# Fitting a nanobody to a GAF domain

Charged side chains pay a price for leaving water, while nonpolar ones tend to gain from burial. A binder must satisfy both at this site on an alphaproteobacterial GAF domain-containing protein, where acidic, basic and greasy residues mingle across helices, strands and loops.

Target: MTAAKRDLTVQDVADVVALATESADPRQVYRAAERLAAETIGWRLFTVLRYVEPAQAVERLYSSDEAAYPVGGRKPLSKIATPHGAMEHGEAFLAATKDEVRRAFFDHELIFSLGITAILNVPIRHAARRLGTINLCGEEGMYGPAEIVRGRVLAGLLAPTLLMARD

Starting nanobody: QVQLVESGGGLVRTGGSLRLSCAASGSISGVIIMKWYRQAPGLQREWIATIISIEDGEYASSVEGRFTGSRENEETVYLYLNNLEPEDTAVYYCEVLDKKTKKTYWGQGTQVTVSS

The two are predicted to dock like this:
């Protein structure tokens, strides 16, 4: 039995905006996004990555499961099979089935061990520049058009915080 | 019960290389995630690498590009330490996370000392 997702509200957005404008600690903003995503999108694993352009890598800024996916972990872009082109144009990437996850993610055995069979990556961008991603990892059937739209709102709310996470 | 043995530590000069190994044994029924940590004198233990498959891993920024992990099989992981500097001096630990039970197991550590 899965609890029904609730709609994202203007008050939810306002609450995250208020936190983002008042908090000196970016983790508070990430935790707020994590909680809101749990209530309105659903996830078994929630992470935030940034692009580290000088290193041509992604780095994890936030993780709902630090034991499995520690903060500060980096992976070179050359080791990421997921196509980046569509995401650079602002499109989300959805691996909707277990086989799609296996093909797209080299760490799929760890992913599967957490009960994850679907992954939604939502780009965080500013002025057409890639900043990072919100990564929502759950089960087949959890993610579709509504979840993508909600994810885009959350990604927009995180962009200022990621701009502050400079190289 | 999973048992871990680290080996391969020792004394090396700045710029040198070492290979650490971590072997897990015992009754294992799932995929084991193997991680490396280090602890320098007077400092907190630092995560440095997660080795998931033969060619897939994640590394802390402090060691990325210098340290490379490889996984021989589901029970044995290597960590190649290259271009070592005195600040790499630490006790190096491997950790196994049993994904089904969420229990972790640690080895006793292997000392790496990098001399100037």

The structures are modelled, so every binding effect here is a prediction, not a measurement. Numbering runs sequentially along each chain rather than by an antibody scheme. All swaps are in the binder's CDR loops, and each mutant is compared with the parent sequence, the best design so far.

## 1. What do I33E, E58V and K99T do together?

These swaps touch CDR1, CDR2 and CDR3, respectively. The starting design has no reliable placement on the target, so its contacts are unknown.

Prediction: The mutant is less likely to bind, by the model. Its placement is also uncertain, and no single swap can be blamed.

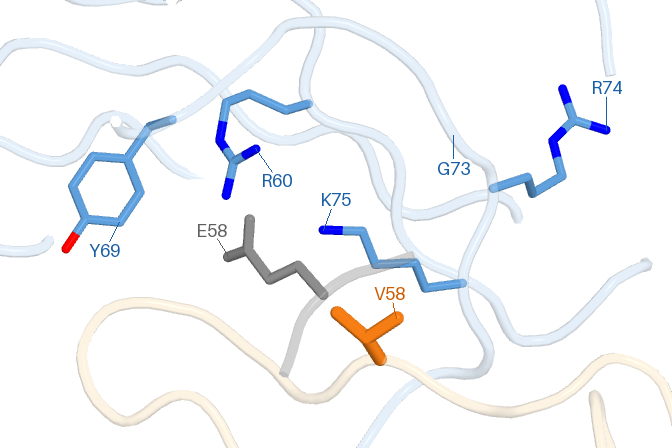
E58V near target R60, R74 and K75, with the old side chain gray, the new one orange and target residues blue. Throughout, dashed lines are the polar contacts of just the one model drawn; only those that persist from model to model count as bonds in the text.

## 2. What about I33F, Y59P and L97S?

Again from the start, CDR1 gains a ring, CDR2 a proline and CDR3 a small polar residue.

Prediction: The modelled interaction gets weaker, with no trustworthy contacts to explain why.

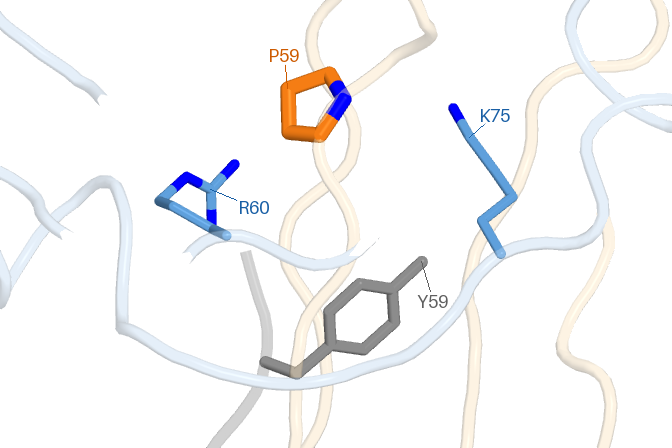
Y59P near target R60 and K75, with the old binder overlaid on the new pose.

## 3. How does K99W fare?

A flexible, positive CDR3 side chain becomes a bulky aromatic one.

Prediction: Binding is less likely, by the model. The docking stays unresolved, but removing this charge evidently isn't enough.

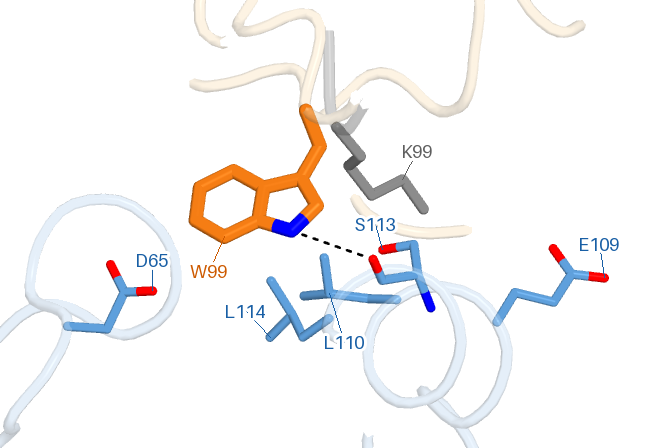
K99W near target L110, S113 and L114.

## 4. What follows from E58S?

This swap shortens a CDR2 side chain and removes its negative charge.

Prediction: The modelled interaction weakens. The charge may matter, though no dependable pose shows how.

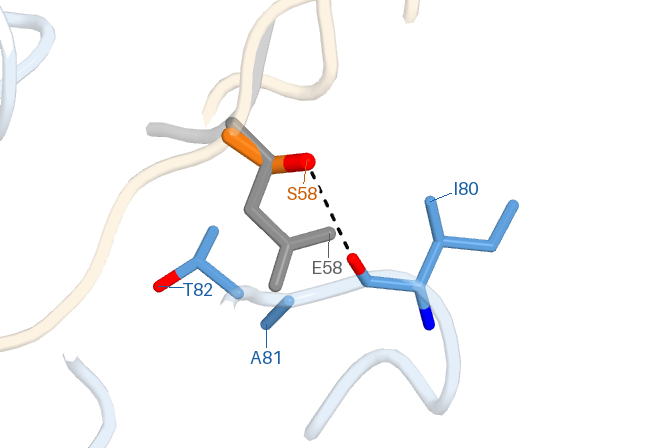
E58S near target I80, A81 and T82, with the old binder overlaid on the new pose.

## 5. Does I33L matter?

The CDR1 side chain keeps its size but moves its branch point.

Prediction: The mutant is about as likely to bind, by the model, and remains unplaced. The parent sequence stays.

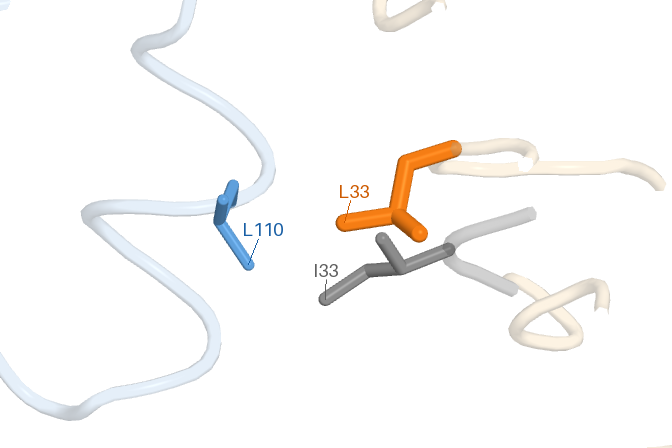
I33L near target L110.

## 6. What do V31D, I33L, K35L and I52V do?

CDR1 gains an acid, loses a base and takes leucine at 33, while CDR2 position 52 shrinks.

Prediction: Together they weaken the modelled interaction. Without a credible pose, the cause is unclear.

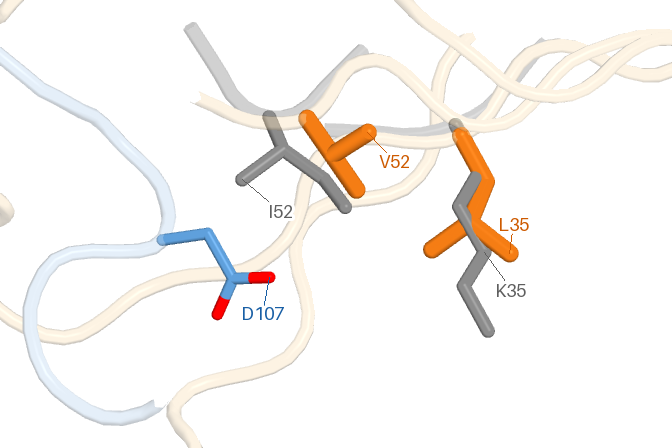
K35L and I52V near target D107, with the old binder overlaid on the new pose.

## 7. How does K99V fare?

The CDR3 lysine, still without known contacts, becomes small and branched.

Prediction: This mutant is more likely to bind, by the model, and becomes the parent sequence. A confident pose emerges, with V99 against target S113 and L114. This helical patch probably prefers a compact nonpolar group to charged lysine or bulky tryptophan.

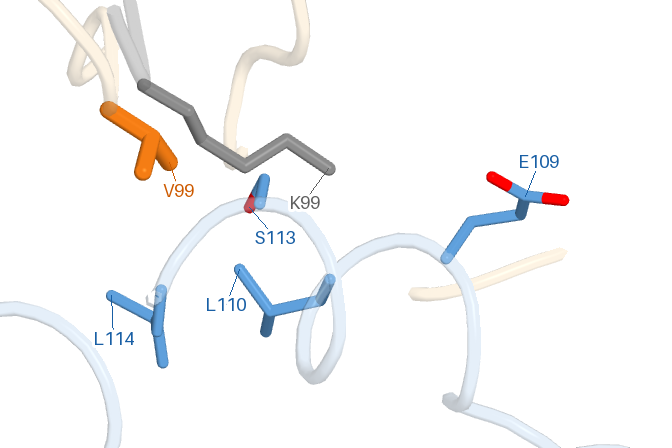
K99V near target L110, S113 and L114.

## 8. Does T50S matter?

T50 in CDR2 only grazes target P70, and the swap removes one methyl group.

Prediction: The modelled interaction gets stronger, so S50 is kept. Serine grazes P70 too, leaving the gain unexplained.

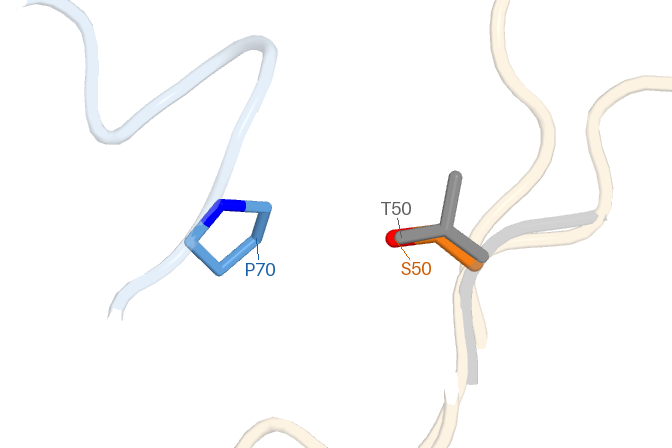
T50S beside target P70.

## 9. What comes of G57L, L97F and K102R?

G57 in CDR2 brushes target R74 and K75. In CDR3, L97 rests on target A67, and K102 forms a salt bridge with target D65.

Prediction: Binding becomes more likely, by the model, and all three carry forward. F97 covers both target A67 and A68, R102 keeps the bridge, and L57 remains peripheral. Binder framework residue E64 gains a salt bridge to target R74. Broader packing and the added bridge may both help, but the swaps can't be separated.

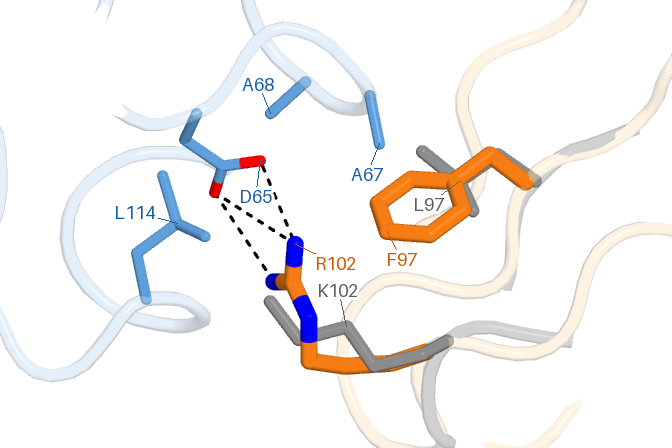
L97F and K102R near target D65, A67 and A68.

## 10. What about F97M?

The CDR3 ring lying over target A67 and A68 becomes a flexible chain.

Prediction: The modelled interaction is essentially unchanged, and F97 stays. Methionine reaches only A67, and binder V31 loses target L110, suggesting some latitude in this nonpolar packing.

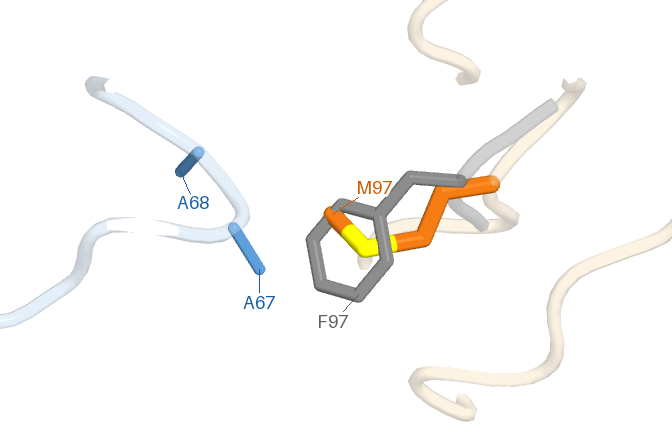
F97M beside target A67 and A68.

## 11. What do I33L, M34F, I52L and D56Y do?

In CDR1, I33 touches target A68 and L110, while M34 has no lasting contact. In CDR2, I52 meets L110, and D56 pairs with target K75 but sits near the like charge of target D107.

Prediction: The modelled interaction gets much stronger, making this the parent sequence. Y56 hydrogen-bonds to K75 and packs against target K75, F106 and D107. L52 touches D107 and L110, L33 keeps only A68, and F34 still makes no lasting contact. Binder V31 loses its contact with L110, and binder E58 its packing and salt bridge with K75. Trading charge repulsion for aromatic packing at 56 plausibly helps, though that swap isn't isolated.

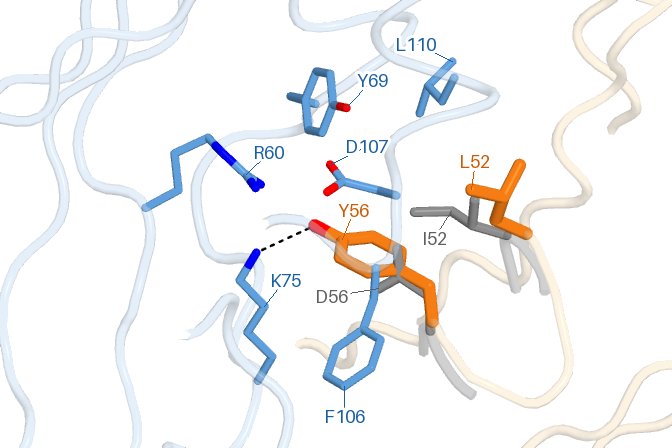
D56Y and I52L near target K75, F106, D107 and L110.

## 12. How does E58I fare?

E58 in CDR2 now forms a salt bridge with target R60. Isoleucine is uncharged and greasy.

Prediction: The mutant is far less likely to bind, by the model, and loses its reliable pose. This basic strand surface probably needs an acidic partner, consistent with the earlier E58S and E58V mutants.

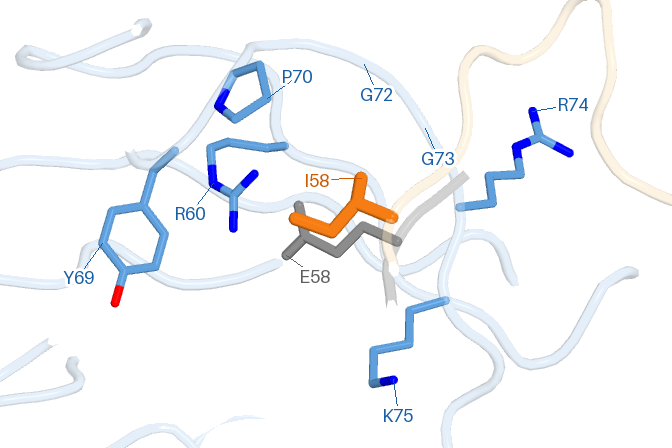
E58I near target R60, R74 and K75.

## 13. What follows from S50P, L57Q and F97D?

In CDR2, S50 skims target P70, and L57 skims target R74 and K75. F97 in CDR3 covers target A67 and A68.

Prediction: The modelled interaction weakens sharply, and the placement becomes uncertain. Proline could distort the backbone, or aspartate could be a poor match for the alanines.

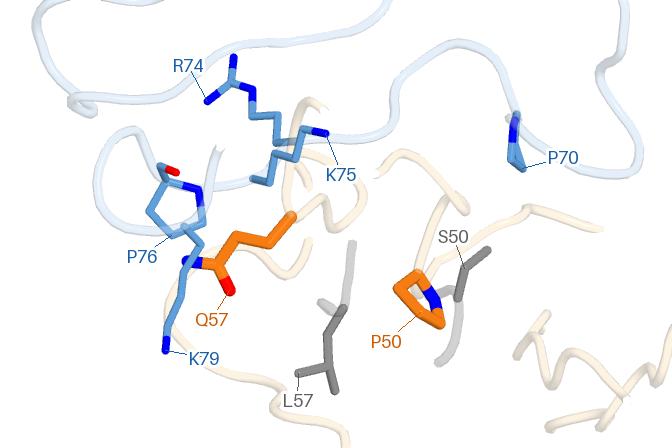
L57Q and S50P near target P70, R74 and K75, with the mutant overlaid on the earlier pose.

## 14. What about I54E and Y56W?

Both lie in CDR2. I54 has no persistent target contact, while Y56 hydrogen-bonds to target K75 and leans on K75, F106 and D107.

Prediction: The pair is more likely to bind, by the model, and is carried forward. W56 gives up K75 and packs against target Y69, F106 and D107, while binder E58 gains contact with target G73. The larger ring probably suits these aromatic neighbours, although E54 could contribute without touching the target.

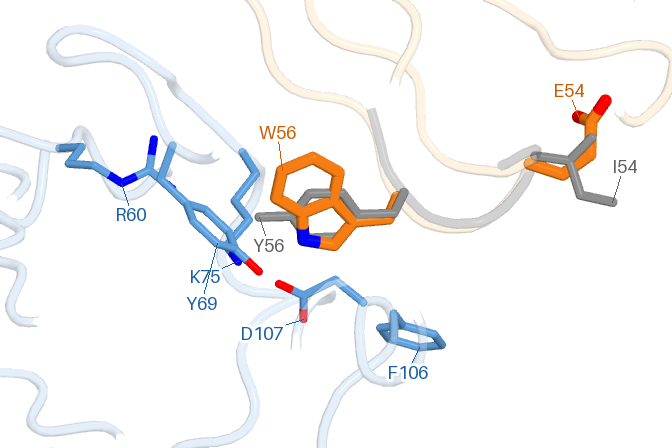
Y56W and I54E near target Y69, F106 and D107.

## 15. How does W56N fare?

The CDR2 ring against target Y69, F106 and D107 becomes a small amide.

Prediction: The modelled interaction gets weaker. N56 still touches F106 and D107 and hydrogen-bonds to their backbone, but misses Y69. Binder E55 loses its contact with F106, and binder E58 its contact with target G73. The new hydrogen bonds apparently can't replace broad packing.

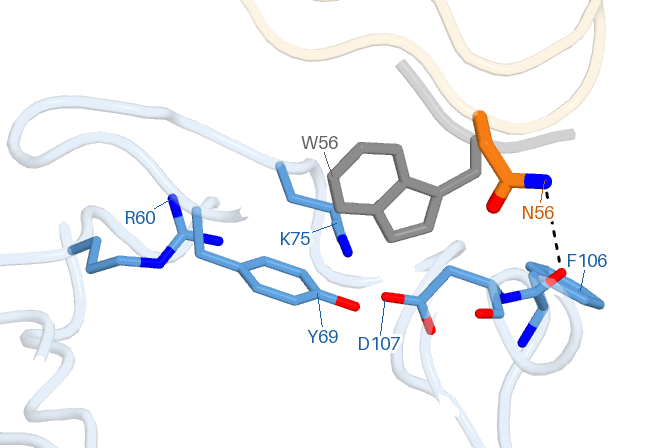
W56N near target Y69, F106 and D107.

## 16. Does F97Y matter?

The CDR3 ring on target A67 and A68 gains a hydroxyl.

Prediction: By the model, binding is less likely. Y97 touches the same alanines, so the contacts don't explain the drop. Its hydroxyl may lose water without finding a partner.

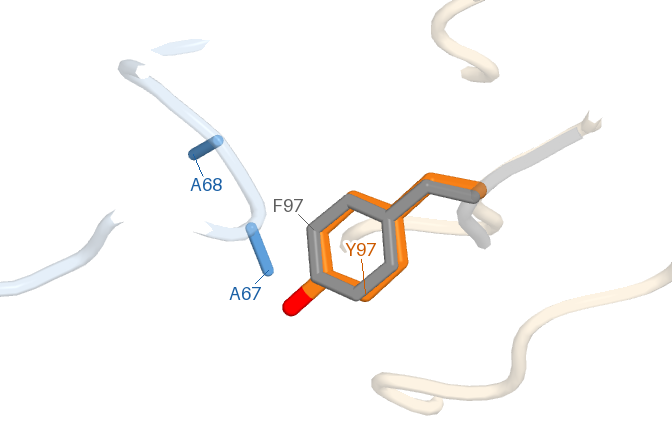
F97Y beside target A67 and A68.

## 17. What do L52P, F97I and R102G do?

L52 in CDR2 lies against target D107 and L110. In CDR3, F97 covers target A67 and A68, and R102 pairs with target D65.

Prediction: The modelled interaction gets far weaker, and no dependable pose survives. Altered packing, a backbone constrained by proline and the missing salt bridge could each contribute.

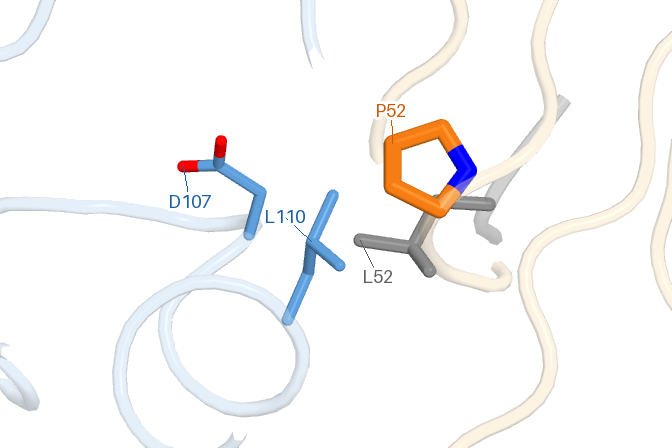
L52P near target D107 and L110.

## What this target wants

The best design is mutant 14, which has a confidently modelled interface and is predicted to be far more likely to bind than the start.

Final nanobody: QVQLVESGGGLVRTGGSLRLSCAASGSISGVILFKWYRQAPGLQREWIASILSEEWLEYASSVEGRFTGSRENEETVYLYLNNLEPEDTAVYYCEVFDVKTRKTYWGQGTQVTVSS

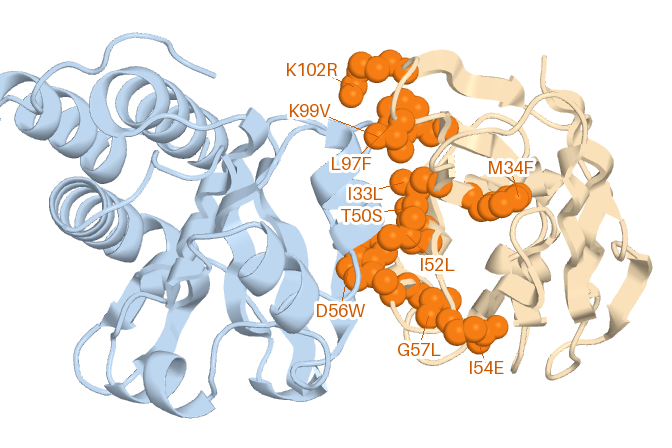
The final complex, with the target pale blue, the binder pale orange and side chains that differ from the start as orange spheres.

The predictions favor nonpolar packing supported by matched charges. They call for a large aromatic at binder position 56, against target Y69, F106 and D107, and a compact valine at 99, against target L110, S113 and L114. Phenylalanine or methionine suits 97, beside target A67. Binder L52 and V31 add packing on the target's helical surface, L33 meets target A68, and framework W47 covers target P70, G72 and G73.

Among the charges, the clearest predicted preference is an acid at binder position 58, facing target R60. Binder E55, E64 and R102 also pair with target K79, R74 and D65, respectively, though none is tested alone. Binder K35 and Y59 hydrogen-bond to the backbone of target A67 and R74.

The predictions argue against removing the acid at 58, shrinking 56 to asparagine, adding a hydroxyl at 97 or putting tryptophan at 99. Prolines in CDR2 also look risky, although they appear only alongside other swaps.